The target is a bacterial Pleckstrin homology domain-containing protein from unclassified Chloroflexota, or possibly one domain of it: MKPADSGATLDASSGATLDAPSGATRPRRFPLRLRGPATRAVLMVYGVRPGRAYVQLEGRRIMARFGWLRATTDLGNIESFEITGPYRWLRAIGYRISLRDRDATFGSSAHGGLCLRFRTPVHIVFDHPTLTLTVDDIDALATALRERGVPGVDRRGGTS

The starting design is a 64-residue minibinder: LARLAFRFAKRNPKYFEEMFEEYARVVRARRAAAGIDDDDDDDDGEYIPIEDLMAYAFSRLLHQ

Predicted structure:
């Protein structure tokens, strides 16, 4: 196995791409907000700890980690994002799933979140058409996504 | 223990898909019986933590 073959693997995407890695000579990581011992205790059921709950952008890949749960997809699979919040605490904490639509949340805080809408559902335990992420700095993640061509709206209504 | 439960769910996707559909029906029936207005489209009561589904699914296994 040669390290140079990672470049050869990329030739499967033949042709020049306009989405060259931008804004990062290294991965961008956006931690989920982890505040207070009660929240941390509840989230231990998922293996969530500081450093184990974040969103990472690397090249054209996005990965959301929630303890030992992960969702990984390509930025091209993200149709749009939407910023929402704040939430009621009982609705915001945990790996939560909509019974109606299978919308998912990696929730660590009720302050707000960024919801990714996927073109093709992304697998965690189930396949989900959306994933809401309670990152500490929502605006930083939104800016990073817009810089990489992902459109989005802020539905917090000017509140934040 | 919780990690083993989630690993089991990932290894038995058909069963947990079936339990998801069944649990969704149970929750909707409970809301209807409690008189909760389905006209309220916020969907707040329809988000569940996955561990509620896991508990339901494992309860069904134990009663087989």

The site centres on a target strand running from Tyr95 to Ser98 and continuing into a loop at Leu99. Binder residues 46 to 50 lie alongside it, forming backbone hydrogen bonds. The binder's second helix covers the target's hydrophobic Ile97, Leu99 and Phe126 and offers glutamates to its Arg102, while the first helix reaches the target's Tyr46 and Trp68.

Every structure here, and every gain, loss or tie, is computed rather than measured. All mutations are in the binder, and each variant is built on, and compared with, the best design so far.

The first variant changes alanine 9 to leucine, glutamate 21 to aspartate and isoleucine 48 to valine. Ala9 grazes the target's Val125, Glu21 forms a salt bridge with its Arg102, and Ile48 pairs with its Ile97 backbone while touching its Leu99. Predicted affinity is about unchanged, so the starting design stays. The replacements keep these interactions, which may explain the tie, although binder Ile50 loses touch with target Ile97.

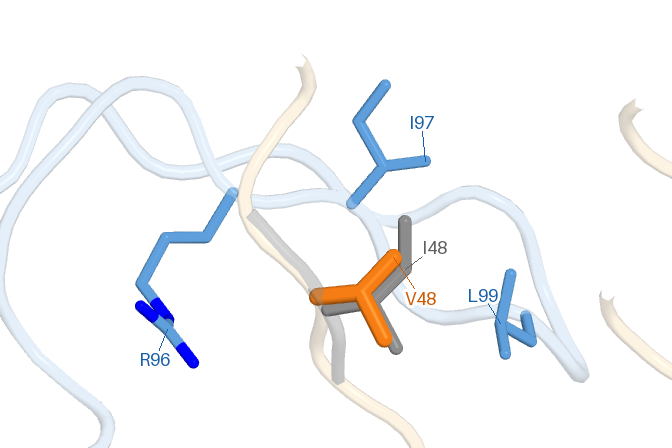
Isoleucine 48 to valine beside target Arg96, Ile97 and Leu99, with the old side chain gray, the new one orange and target residues blue. Throughout, dashed lines are the polar contacts of just the one model drawn; the text counts only contacts that most of the models share.

In the first helix, arginine 3 to tyrosine replaces a side chain that rests against the target's Trp68. The variant scores level with the start and is not kept. Tyrosine meets the same tryptophan, apparently offering no more than arginine does.

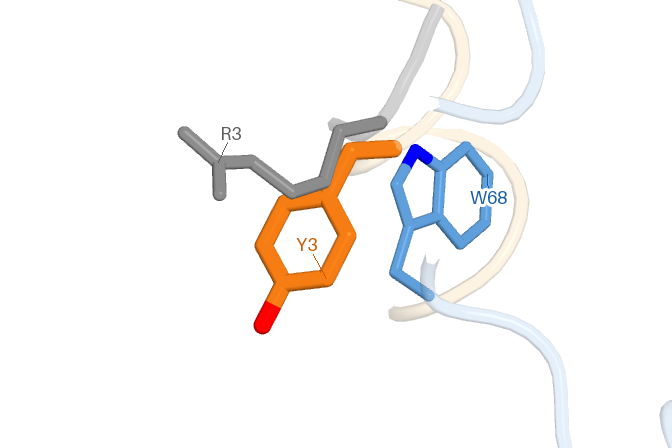
Arginine 3 to tyrosine, next to target Trp68.

Alanine 2 to serine alters a residue just before that helix, in faint contact with the target's Val45 and Trp68. It comes out ahead in the prediction and becomes the best design so far. Serine itself only brushes Trp68, but binder Phe6 now reaches target Val125. A subtle repositioning of the helix could be responsible, since serine's own contacts do not explain the gain.

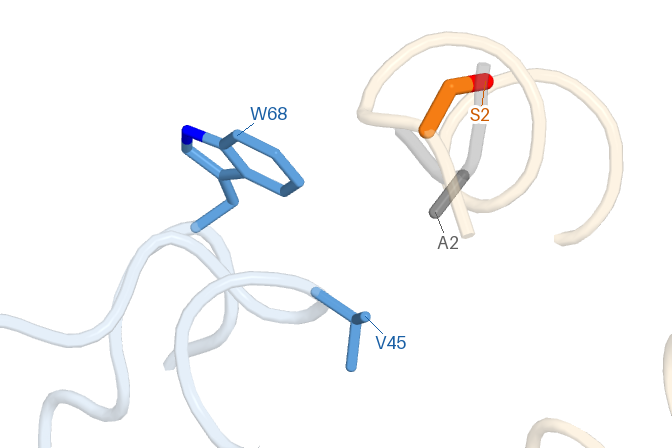
Alanine 2 to serine, near target Val45 and Trp68.

With Ser2 in place, the next mutation is valine 27 to tyrosine, where the second helix meets the target's Leu99. Predicted affinity falls, and valine stays. Tyrosine still touches Leu99 but finds no new partner, so its large ring may simply fit less comfortably than a compact side chain.

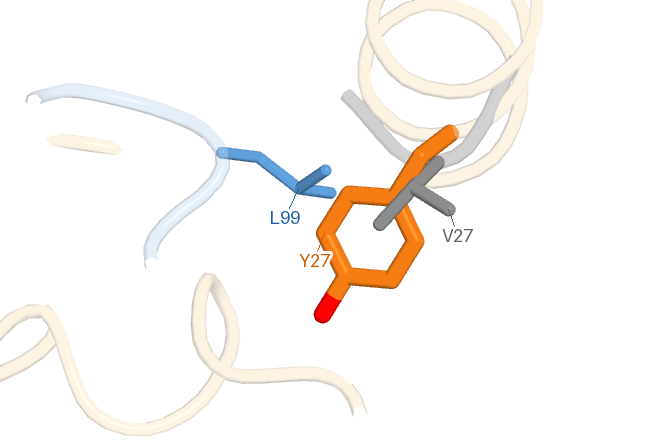
Valine 27 to tyrosine, beside target Leu99.

Along the paired strand, a variant combines tyrosine 47 to tryptophan, proline 49 to serine and isoleucine 50 to valine. Tyr47 contacts the target's Ile97, Ser98 and Asp103 and makes a backbone hydrogen bond to its Arg96. Pro49 skims target Tyr46, Tyr95 and Arg96. Ile50, opening the third helix, bonds to the Tyr95 backbone and sits among target Tyr95, Ile97, Val125 and Phe126. The result is a predicted gain, and all three mutations are carried forward.

Trp47 spreads across target Arg91 and Arg96 as well as Ile97, Ser98 and Asp103, though the hydrogen bond to Arg96 goes. Ser49 stays peripheral, and Val50 keeps its backbone bond but no longer reaches Val125 or Phe126. Elsewhere, binder Glu51 adds a backbone hydrogen bond to target Tyr46, and binder Tyr23 leaves target Leu99. A broad aromatic ring suits arginine neighbours and is a plausible contributor, but no single mutation can be credited.

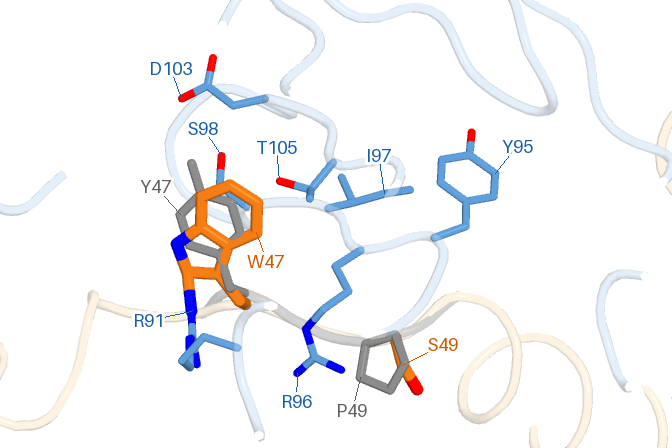
Tyrosine 47 to tryptophan and proline 49 to serine, with target residues including Arg91, Tyr95, Arg96 and Asp103.

The same region then receives glutamate 46 to arginine, tryptophan 47 to isoleucine and glutamate 51 to leucine. Glu46 pairs with the target's Leu99 backbone, Trp47 covers the patch around its Arg91 and Arg96, and Glu51 hydrogen-bonds to its Tyr46. This variant is less likely to bind, by the model, and is dropped. Arg46 keeps the backbone bond but brings positive charge near target Arg100. Ile47 reaches only target Arg96 and Ser98, and Leu51 touches target Val45 and Tyr46 without hydrogen bonds. Any of these could contribute.

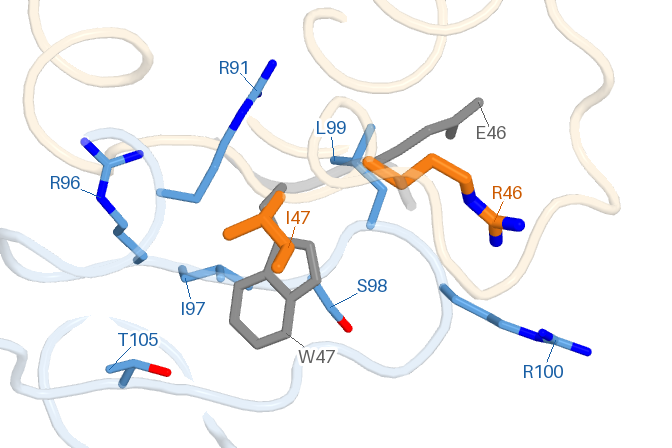
Tryptophan 47 to isoleucine and glutamate 46 to arginine, with target residues including Arg91, Arg96, Leu99 and Arg100.

Glutamate 21 to proline changes a second-helix residue that pairs with the target's Arg102. The predicted loss is large, and glutamate is retained. Proline makes no lasting target contact, and a new contact between binder Ser2 and target Val45 does not compensate. Aspartate kept the salt bridge in the first variant. Proline removes it and, lacking a backbone amide hydrogen, probably disturbs the helix too.

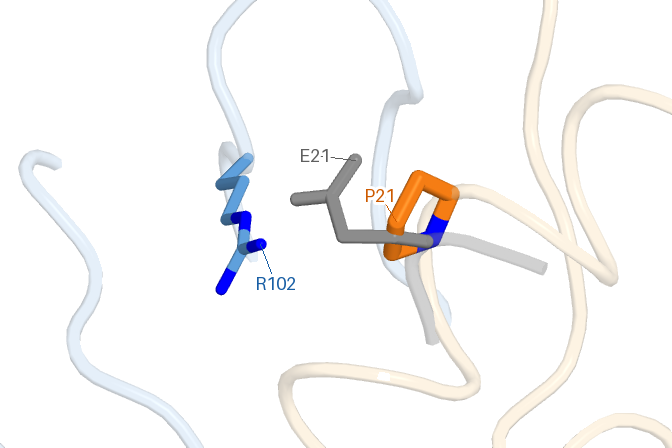
Glutamate 21 to proline, beside target Arg102.

Another variant joins arginine 3 to glutamate, phenylalanine 8 to tyrosine and aspartate 43 to threonine. Arg3 lies against target Trp68, Phe8 has no consistent target partner, and Asp43 just grazes target Arg91. The prediction is essentially a tie, and none is adopted. Glu3 still meets Trp68, while Tyr8 and Thr43 stay clear of the target, so little seems to be at stake.

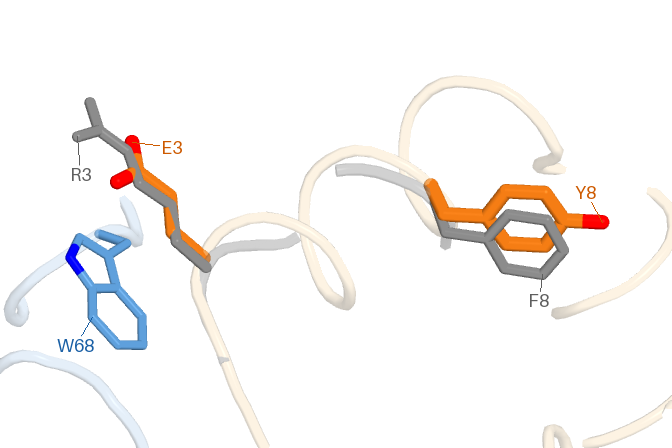
Arginine 3 to glutamate and phenylalanine 8 to tyrosine, with target Trp68.

Next come leucine 1 to phenylalanine, isoleucine 48 to phenylalanine and serine 49 to glutamine. Leu1 is off the interface, Ile48 bonds to the target's Ile97 backbone and touches its Leu99, and Ser49 brushes its Tyr95 and Arg96. The variant scores far below the best design so far and is discarded.

Phe1 remains uninvolved, Phe48 adds side-chain contact with Ile97, Gln49 bonds to the target's Ile93 backbone, and binder Trp47 reaches target Ala104. However, binder Phe20 and Ala24 both lose Leu99, and binder Glu51 loses its backbone bond to target Tyr46. Bulkier strand residues may be displacing the neighbouring helices, a reminder to look beyond the mutated site.

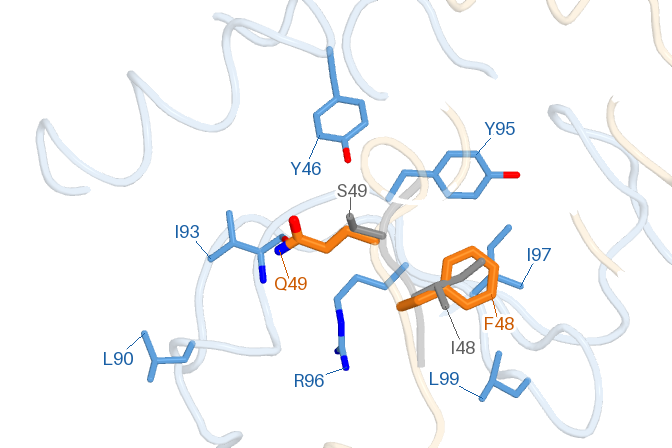
Isoleucine 48 to phenylalanine and serine 49 to glutamine, with target residues including Ile93, Ile97 and Leu99.

Phenylalanine 16 to leucine, alanine 24 to tyrosine and tryptophan 47 to leucine are tried together. The old residues touch the target's Phe126, its Leu99 and its patch around Arg91, respectively. Predicted affinity falls sharply, and the set is rejected. Leu16 and Tyr24 keep their partners, but Leu47 retains only target Arg96 and Ser98, as isoleucine did. That smaller footprint is one possible cause, alongside the altered side-chain sizes at 16 and 24.

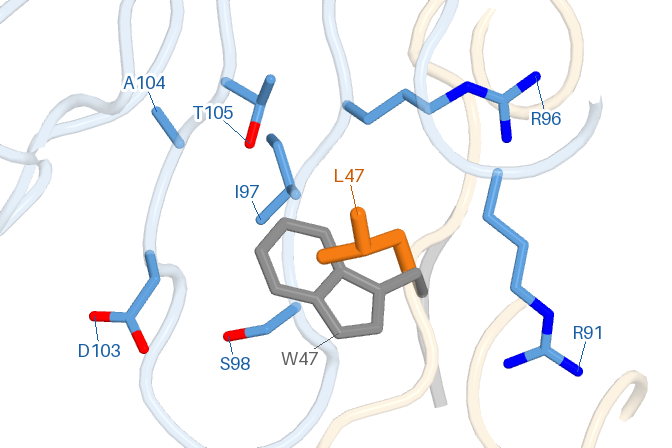
Tryptophan 47 to leucine, with target residues including Arg91, Arg96, Ser98 and Asp103.

The following variant makes the mutations valine 26 to isoleucine, serine 49 to glycine and valine 50 to glycine. Val26 has no stable target contact, Ser49 lightly meets target Tyr95 and Arg96, and Val50 nestles against target Tyr95 and Ile97. It comes out behind in the prediction and is set aside. Gly50 keeps the backbone bond to Tyr95 and adds one to target Tyr46, but the side-chain packing is gone, and binder Glu17 loses target Phe126. Adjacent glycines may also make this segment too flexible.

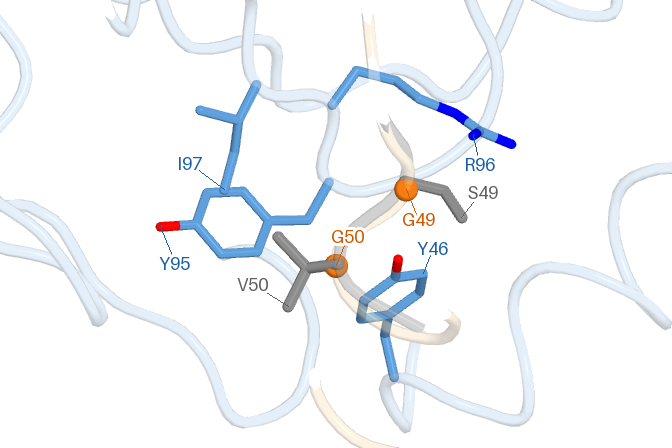
Valine 50 to glycine and serine 49 to glycine, near target Tyr46, Tyr95, Arg96 and Ile97.

Arginine 3 to glutamate now appears alone, at the contact with target Trp68. Predicted affinity holds steady, and arginine stays. The contact survives a reversal of charge, suggesting that it depends little on the chemistry of the side chain's tip.

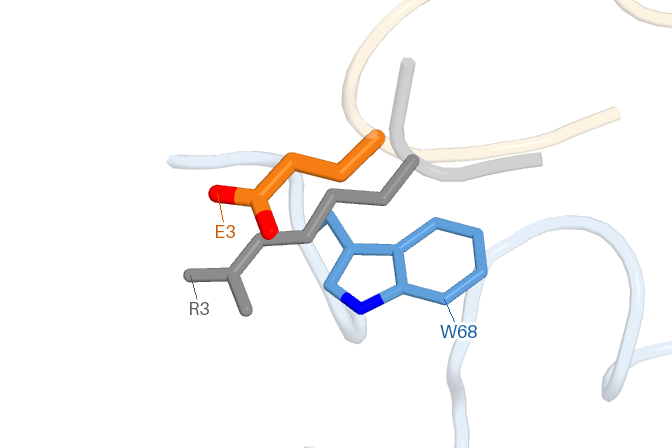
Arginine 3 to glutamate, against target Trp68.

Further along the first helix, arginine 11 to glutamate changes a residue with no regular target contact. The variant is about as likely to bind, by the model, and is not taken up. Glutamate finds no partner either, which probably accounts for the tie.

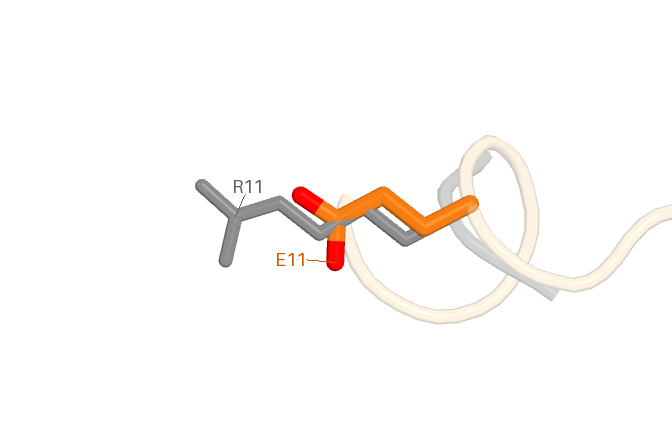
Arginine 11 to glutamate, with no target residue close enough to draw.

Glutamate 17 to histidine replaces a second-helix side chain that forms a salt bridge with target Arg102 and leans on target Phe126. This is a predicted loss, so Glu17 remains. Histidine hydrogen-bonds to Arg102 but gives up Phe126, while binder Trp47 picks up target Ala104. A mostly neutral histidine is probably a poorer partner for arginine than a carboxylate is.

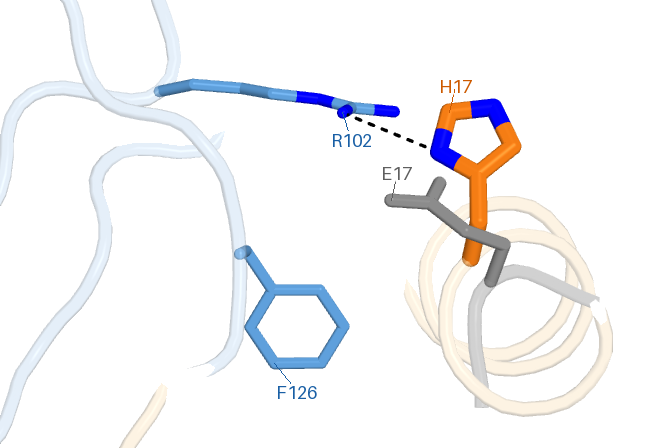
Glutamate 17 to histidine, beside target Arg102 and Phe126.

Arginine 28 to lysine, in the same helix, alters a residue that touches the target's Leu99 and hydrogen-bonds to its backbone. The two designs score about alike, and arginine is kept. Lysine preserves the contact without the hydrogen bond, implying that this bond adds little.

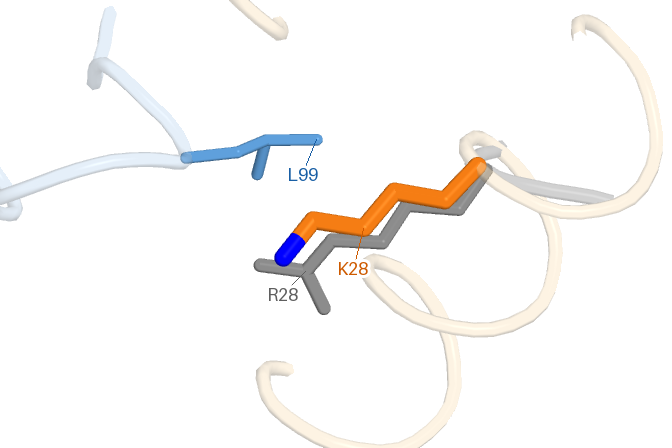
Arginine 28 to lysine, next to target Leu99.

In the binder's acidic loop and adjoining strand, a variant changes aspartate 42 to glutamine, aspartate 44 to glutamine and tryptophan 47 to aspartate. Asp42 stays off the target, Asp44 forms a salt bridge with its Arg91, and Trp47 spans the patch that includes its Arg91 and Arg96. The prediction shows no clear change, and the best design so far stands. Gln44 touches Arg91 without a salt bridge, but Asp47 forms salt bridges with both arginines. Charge pairing may therefore substitute for the ring's broad contact, something isoleucine and leucine cannot offer.

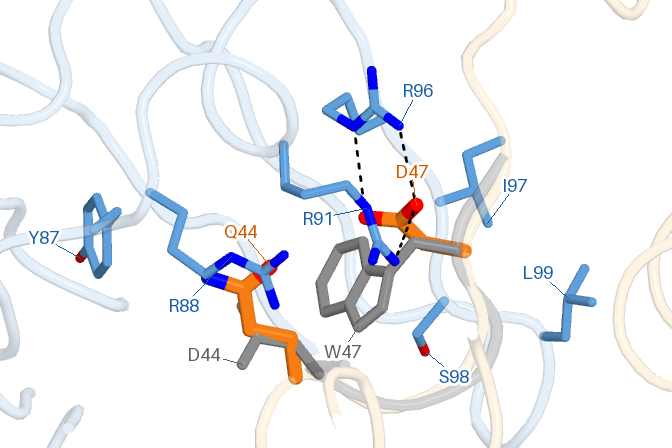
Tryptophan 47 to aspartate and aspartate 44 to glutamine, with target residues including Arg88, Arg91 and Arg96.

Phenylalanine 16 to tryptophan comes with glutamate 46 to valine and valine 50 to leucine. Phe16 meets target Phe126, Glu46 lies along target Leu99, and Val50 contacts target Tyr95 and Ile97. The variant scores below the best design so far and is not kept. Trp16 and Val46 hold the same partners, and binder Trp47 adds target Ala104. Leu50 stays with Tyr95 but exchanges Ile97 for target Tyr46. That shift could matter, although its effect cannot be separated from the other mutations.

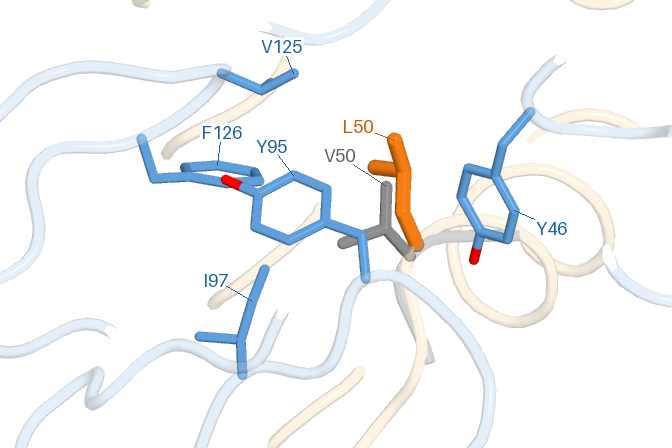
Valine 50 to leucine, among target Tyr46, Tyr95, Ile97, Val125 and Phe126.

The best design overall carries alanine 2 to serine, tyrosine 47 to tryptophan, proline 49 to serine and isoleucine 50 to valine. It comes out far ahead of the start in the prediction, and its interface is modelled with confidence.

Its sequence is: LSRLAFRFAKRNPKYFEEMFEEYARVVRARRAAAGIDDDDDDDDGEWISVEDLMAYAFSRLLHQ

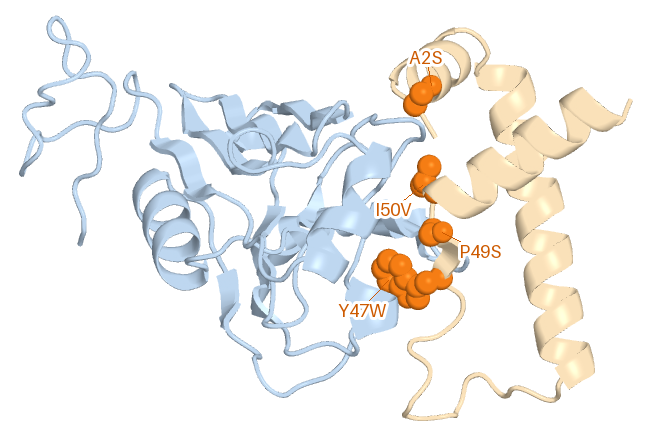
The final complex, with the target pale blue, the binder pale orange and side chains that differ from the start as orange spheres.

Against this target, the predictions favor a binder whose backbone at 46, 48 and 50 pairs with the target's Leu99, Ile97 and Tyr95. Isoleucine or valine suits binder positions 48 and 50, whereas variants with phenylalanine at 48, or glycine or leucine at 50, fall behind. Position 47 appears to need a partner for the target's Arg91 and Arg96, either a broad tryptophan or an acidic aspartate, rather than an aliphatic side chain. These strand preferences all come from combined mutations and remain tentative, as do keeping Glu51 for target Tyr46 and avoiding positive charge at 46, near target Arg100.

In the second helix, the predictions favor acidic residues at 17 and 21 facing target Arg102, with Phe16, Phe20 and the compact Ala24 and Val27 covering the hydrophobic surface formed by target Ile97, Leu99 and Phe126. Single mutations argue against histidine at 17, tyrosine at 27 and especially proline at 21. Serine is preferred to alanine at binder position 2, while positions 3, 11 and 28 tolerate the replacements tried.